# Side-chain swaps in a minibinder for glycine cleavage system H protein

The target is glycine cleavage system H protein: MNFPQNLKYTNEHEWIRVEGDIAYVGITDYAQEQLGDIVFVDIPTVGETLEAGETFGTIEVVKTISDLFLPLAGEILEQNEALEENPELVNKDPYGEGWLIKMKPADASAAEDLLDAEAYKAVVNG

The starting minibinder is: QELIRRVFRRPFRNFQREIRRIRRRHAARGGGDTAELEREIEEAARKLLRIAIKILLRIEEKNQ

Every structure and outcome here comes from computational prediction, not from laboratory measurement.

## 1. R50A

Arg50, on binder helix 2, forms a salt bridge with the target's Glu85. What happens with alanine there?

Prediction: The swap is predicted to diminish binding sharply. No reliable pose emerges, plausibly because alanine cannot pair with the acid. The starting design remains the current lead.

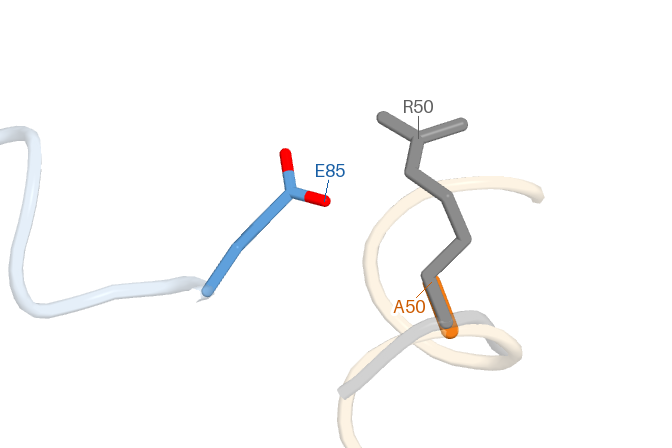
R50A overlaid on the earlier pose, with the old side chain gray, the new one orange and target Glu85 blue. These views use one predicted model apiece and draw its polar contacts as dashes; a bond that most other predictions lack is treated as absent in the text.

## 2. L3M + R10K + R13M

On binder helix 1, Leu3 touches target Val62, Arg10 lies against target Phe40 and hydrogen-bonds to Thr58, and both arginines pair with target Asp42. Can two methionines and a lysine stand in?

Prediction: This candidate is predicted to be harmful, and its placement is uncertain. Poorer pairing with Asp42 may contribute, though no swap is isolated.

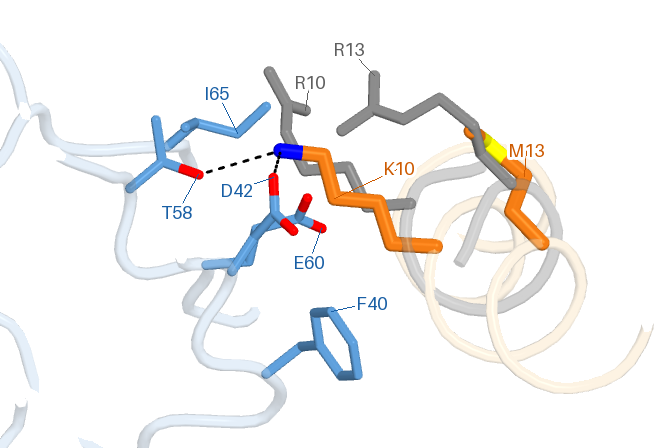
R10K and R13M near target Phe40, Asp42 and Thr58.

## 3. I51F + K54R + R58Y

On binder helix 2, Ile51 touches target Phe40, Glu84 and Glu85, Lys54 bonds to target Glu85, Asn86 and Glu88, and Arg58 pairs with target Asp37 and Glu88. How do bulkier groups fare?

Prediction: Binding is expected to diminish greatly, with no dependable pose. Crowding and the lost charge are both possible causes.

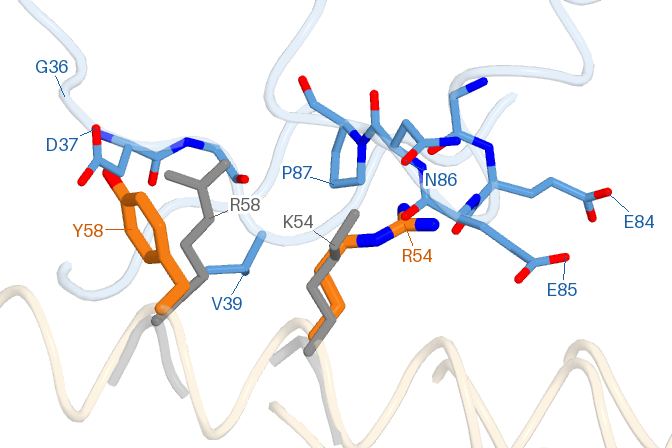
K54R and R58Y overlaid on the earlier pose, near target Asp37, Val39 and Glu85.

## 4. R10L

The binder's Arg10 combines packing against target Phe40 with polar bonds to Asp42 and Thr58. Is a purely hydrophobic side chain enough?

Prediction: Leucine is predicted to diminish binding. Its contacts are unresolved, but the starting design may rely on polar bonds that leucine cannot make.

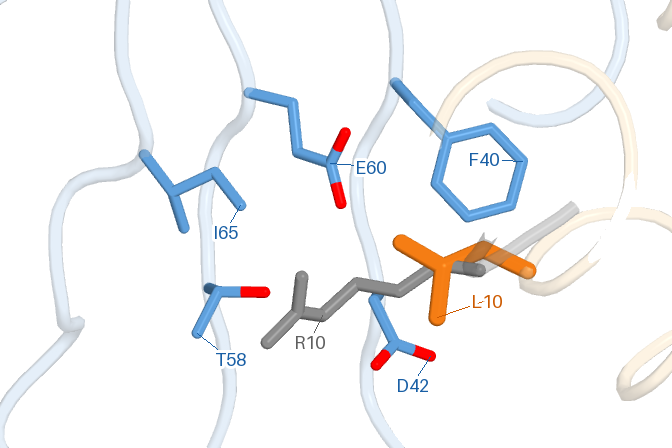
R10L beside target Phe40, Asp42 and Thr58.

## 5. R10Y

Tyrosine offers a ring and a hydroxyl. Can it take over binder Arg10's contacts with target Phe40, Asp42 and Thr58?

Prediction: The swap is predicted to be very harmful. No trustworthy pose results. Tyrosine lacks the charge, as leucine does, and its rigid ring may be harder to fit.

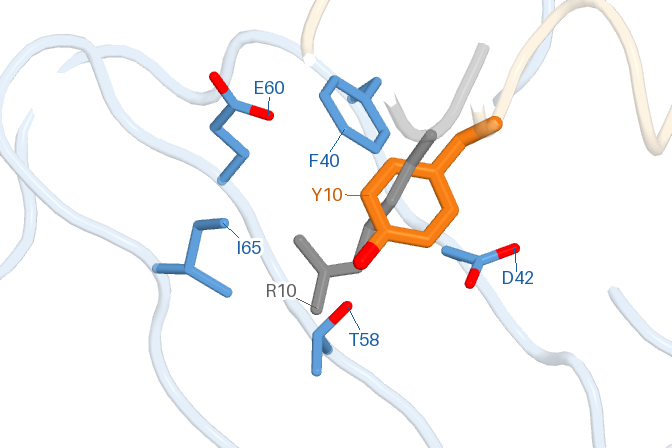
R10Y beside target Phe40, Asp42 and Thr58.

## 6. K54R

The binder's Lys54 hydrogen-bonds to the target's Glu85 backbone and Asn86, and pairs with Glu88. Does arginine, with the same charge, serve as well?

Prediction: Diminished binding is predicted, and the pose is uncertain. Since the charge is unchanged, lysine's compact tip may simply suit this spot better.

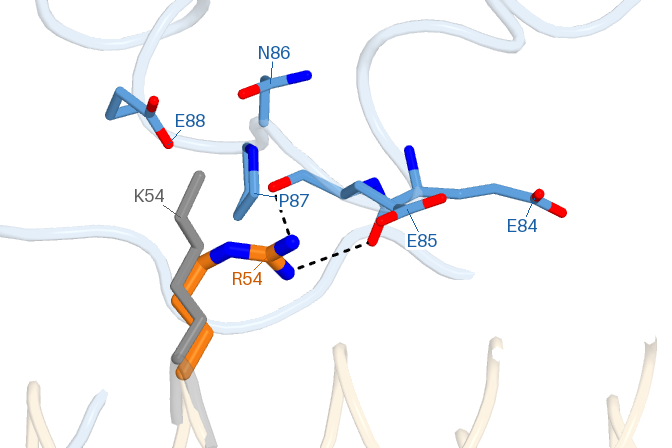
K54R near target Glu85, Asn86 and Glu88.

## 7. R13K + I51V + K54M

In the binder, Arg13 pairs with target Asp42, Ile51 rests on target Phe40, Glu84 and Glu85, and Lys54 pairs with target Glu88. What if each becomes somewhat smaller?

Prediction: Together the swaps are predicted to diminish binding steeply. Without a reliable pose, lost charge at 54 and thinner packing at 51 remain guesses.

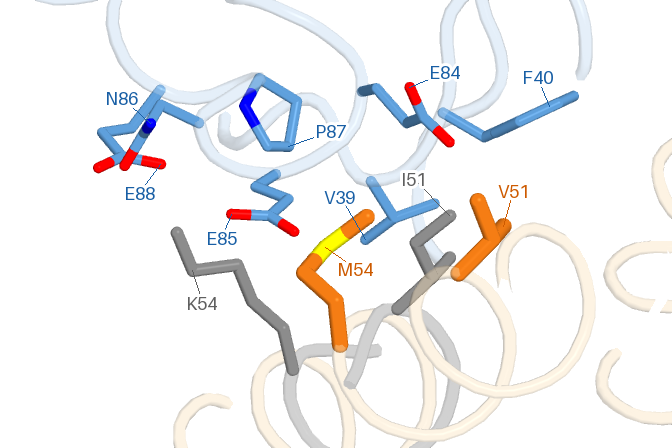
K54M and I51V near target Phe40, Glu85 and Glu88.

## 8. R6Q

Arg6, on binder helix 1, hydrogen-bonds to the target backbone at Val61 and Val62 and touches Thr64 and Ile65. Can glutamine do that job?

Prediction: It is predicted to be strongly harmful, leaving the binder's position unclear. The shorter, neutral side chain may miss the backbone and feel less attraction to this acidic target.

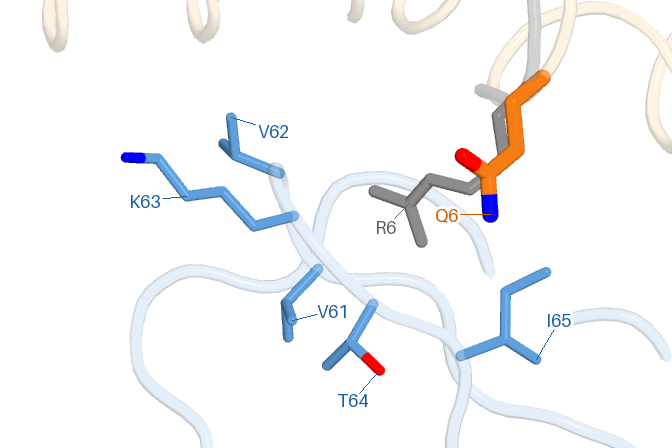
R6Q beside target Val61, Val62, Thr64 and Ile65.

## 9. N14Q

Asn14, on binder helix 1, hydrogen-bonds to target Asp42. What does one extra methylene group do?

Prediction: The swap is predicted to boost binding greatly, and this candidate becomes the current lead. Binder Gln14 now lies against target Phe40. Elsewhere in the binder, Arg17 pairs with target Asp42 and touches Pro44, Arg10 reaches target Ile65, and Glu61 no longer sits near the like-charged target Asp37. The longer side chain seems to trade a hydrogen bond for a better overall fit.

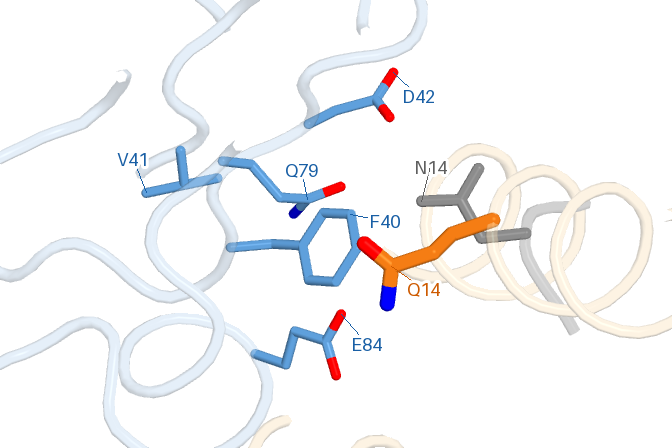
N14Q near target Phe40, Val41 and Asp42.

## 10. R10L + Q16E + K62L

Binder Arg10 contacts target Phe40, Asp42, Thr58 and Ile65, while binder Gln16 has no steady partner. Lys62, ending binder helix 2, pairs with target Asp37 and touches Val62. How do two leucines and a glutamate compare?

Prediction: The set is predicted to be harmful. Leu10 still packs against Phe40 and Asp42, and Leu62 against Val62, but both salt bridges disappear and Glu16 finds no partner. The drop in positive charge probably suits the acidic surface poorly.

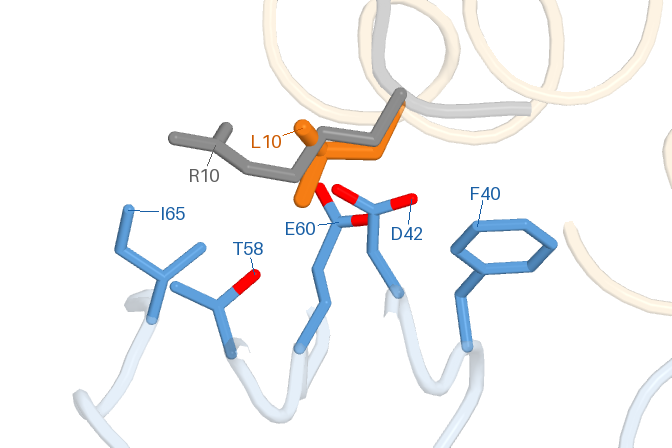
R10L among target Phe40, Asp42, Thr58 and Ile65.

## 11. R6Q + R10L + R58E

In the current lead, Arg6, Arg10 and Arg58 form salt bridges with target Glu60, Asp42 and Glu88, respectively. What follows from neutralizing two and reversing the third?

Prediction: Binding is predicted to diminish severely, with no credible pose. Lost charge pairs and repulsion of the new glutamate could both contribute.

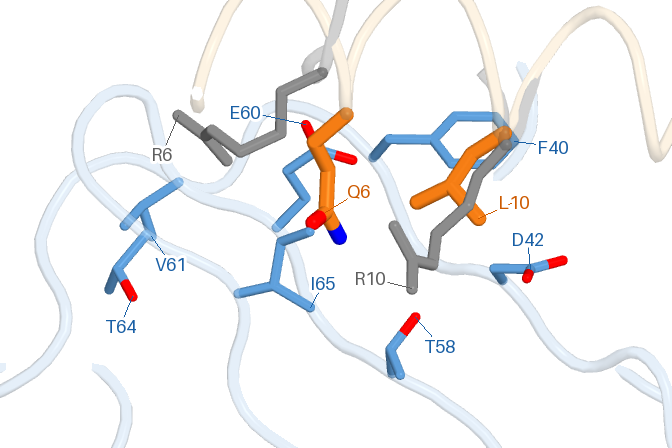
R10L and R6Q overlaid on the earlier pose, near target Phe40, Asp42 and Glu60.

## 12. R17L + R50Y + K62N

The binder's Arg17, Arg50 and Lys62 pair with target Asp42, Glu85 and Asp37, respectively. Can neutral side chains fill these places?

Prediction: This candidate is predicted to be very harmful. Its contacts cannot be assigned, but removing salt bridges from both helices is a likely cause.

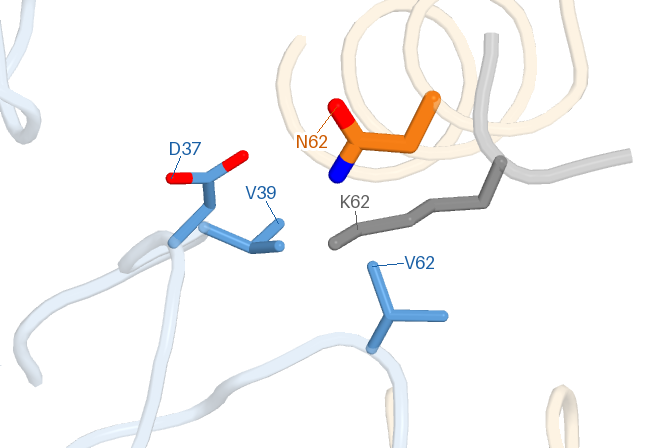
K62N near target Asp37, Val39 and Val62.

## 13. R6L + R10E + P11I

Binder Arg6 and Arg10 pair with target Glu60 and Asp42, and binder Pro11 sits against target Phe40. What do two hydrophobic residues and an acid bring to helix 1?

Prediction: Greatly diminished binding is expected, and the pose is unresolved. A glutamate facing Asp42 may be repelled, though the other swaps could matter as much.

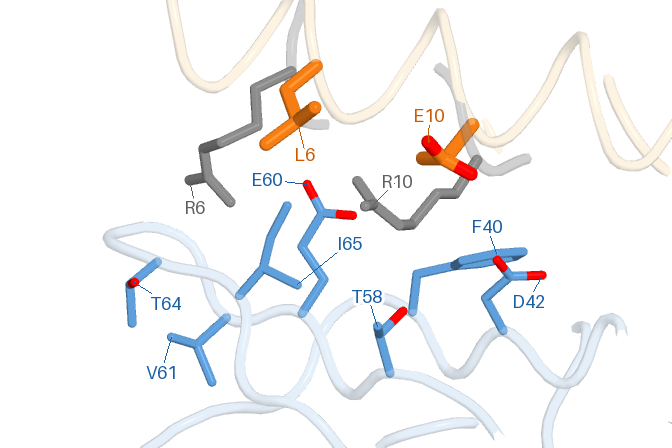
R10E and R6L overlaid on the earlier pose, near target Phe40, Asp42 and Glu60.

## 14. F8L + R10L + E18K

On binder helix 1, Phe8 and Glu18 make no lasting target contact, while Arg10 engages target Phe40, Asp42, Thr58 and Ile65. How do two leucines and a lysine fare?

Prediction: The combination is predicted to be helpful, and it joins N14Q in the current lead. Leu10 packs against target Phe40, Asp42 and Thr58, Lys18 pairs with target Glu84, and Leu8 has no steady contact. Binder Arg6 and Arg58 lose their salt bridges to target Glu60 and Glu88. The charge reversal at 18 may outweigh the losses, but no candidate tests it alone.

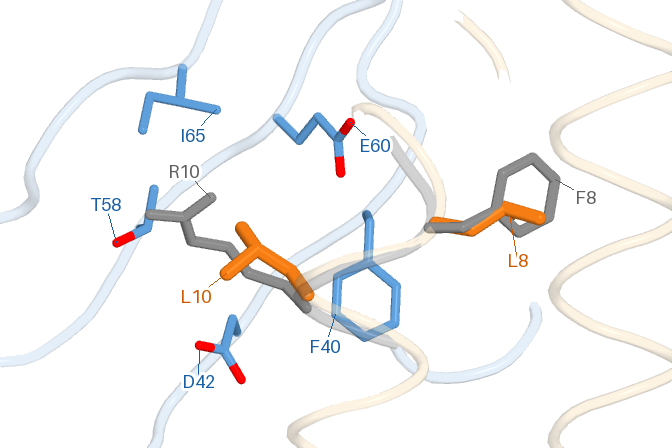
R10L and F8L, with target Phe40, Asp42 and Thr58.

## 15. P11A

Binder Pro11 rests against target Phe40. What happens with alanine, usually a better helix former?

Prediction: Alanine is predicted to diminish binding sharply. It still touches Phe40, but binder Ile51 loses that ring, Leu10 leaves target Thr58, and Lys54 loses its salt bridge to target Glu88. Binder Leu3 and Arg6 gain contacts, which suggests that proline's shape sets how both helices sit.

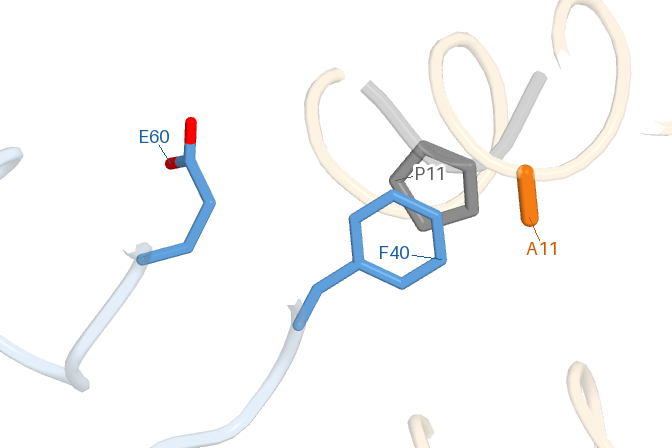
P11A with target Phe40 and Glu60.

## 16. P11A + A27E + I51V

Binder Pro11 and Ile51 both touch target Phe40, while Ala27 on binder helix 1 has no steady partner. What if the first two shrink and the third turns acidic?

Prediction: The trio is predicted to be highly harmful. Ala11 keeps its contact, Glu27 makes none, and Val51 touches only target Glu84 and Glu85. Binder Gln14 also leaves Phe40. Looser packing is a plausible cause, though P11A alone already carries a large penalty.

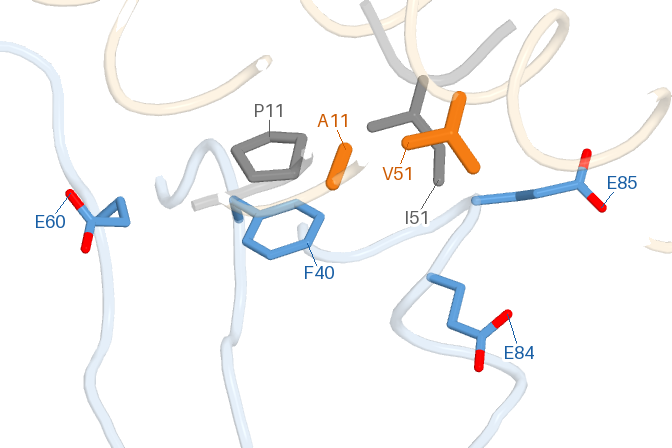
I51V and P11A near target Phe40, Glu84 and Glu85.

## 17. K18I + K47Y + R58L

Binder Lys18 and Lys47 pair with target Glu84 from different helices, and binder Arg58 bonds to the target's Ile38 backbone and touches Val39. Can more hydrophobic residues replace them?

Prediction: Binding is expected to diminish greatly, so the current lead stands. No reliable pose emerges, perhaps because Glu84 loses both partners and leucine cannot supply the backbone bond.

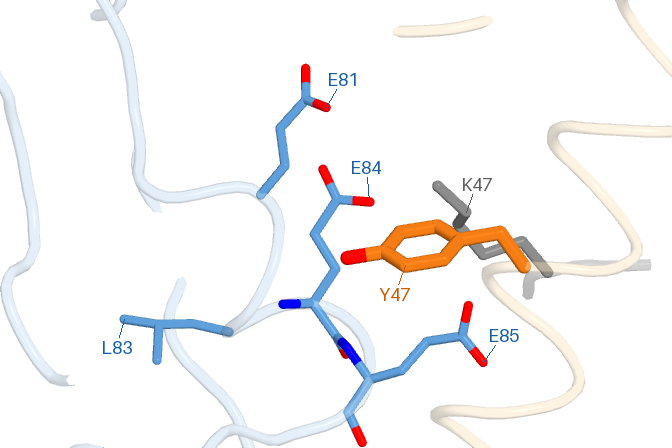
K47Y overlaid on the earlier pose, near target Glu84 and Glu85.

## What this target wants from a binder

The best design overall is candidate 14, carrying F8L + R10L + N14Q + E18K, and it is predicted to bind far better than the start.

Its sequence is: QELIRRVLRLPFRQFQRKIRRIRRRHAARGGGDTAELEREIEEAARKLLRIAIKILLRIEEKNQ

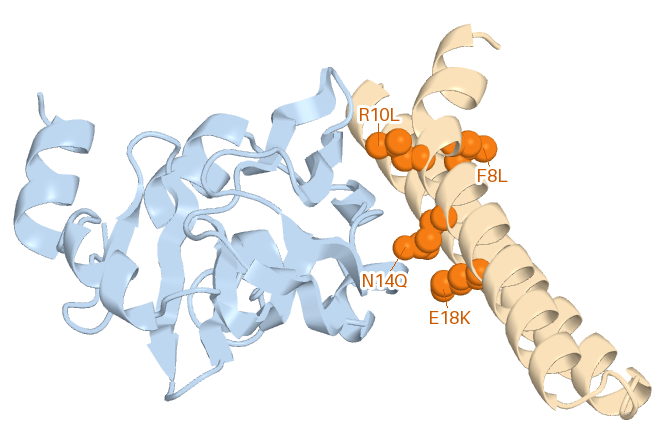
The final complex, with the target pale blue, the binder pale orange and side chains changed from the start as orange spheres.

The predictions favor close packing around target Phe40, supplied by binder Leu10, Pro11, Gln14 and Ile51. Single swaps support glutamine over asparagine at 14 and proline over alanine at 11. Position 10 depends on context: arginine beats leucine and tyrosine in the starting design, and leucine comes out ahead only alongside F8L and E18K, with Gln14 present.

Around that patch, they favor positive side chains facing the target's acids: binder Arg17 at Asp42, Lys18 and Lys47 at Glu84, Arg50 at Glu85, and Lys54 at Glu88. Binder Ile55 and Arg58 add packing against target Val39, as Ile59 and Lys62 do against target Val62.

They argue against stripping several positive charges at once, substituting arginine at binder position 54, or removing Pro11 on helix-forming rules alone. Binder Arg6 also looks worth keeping, given its role in the starting design, although it is not among the final contacts.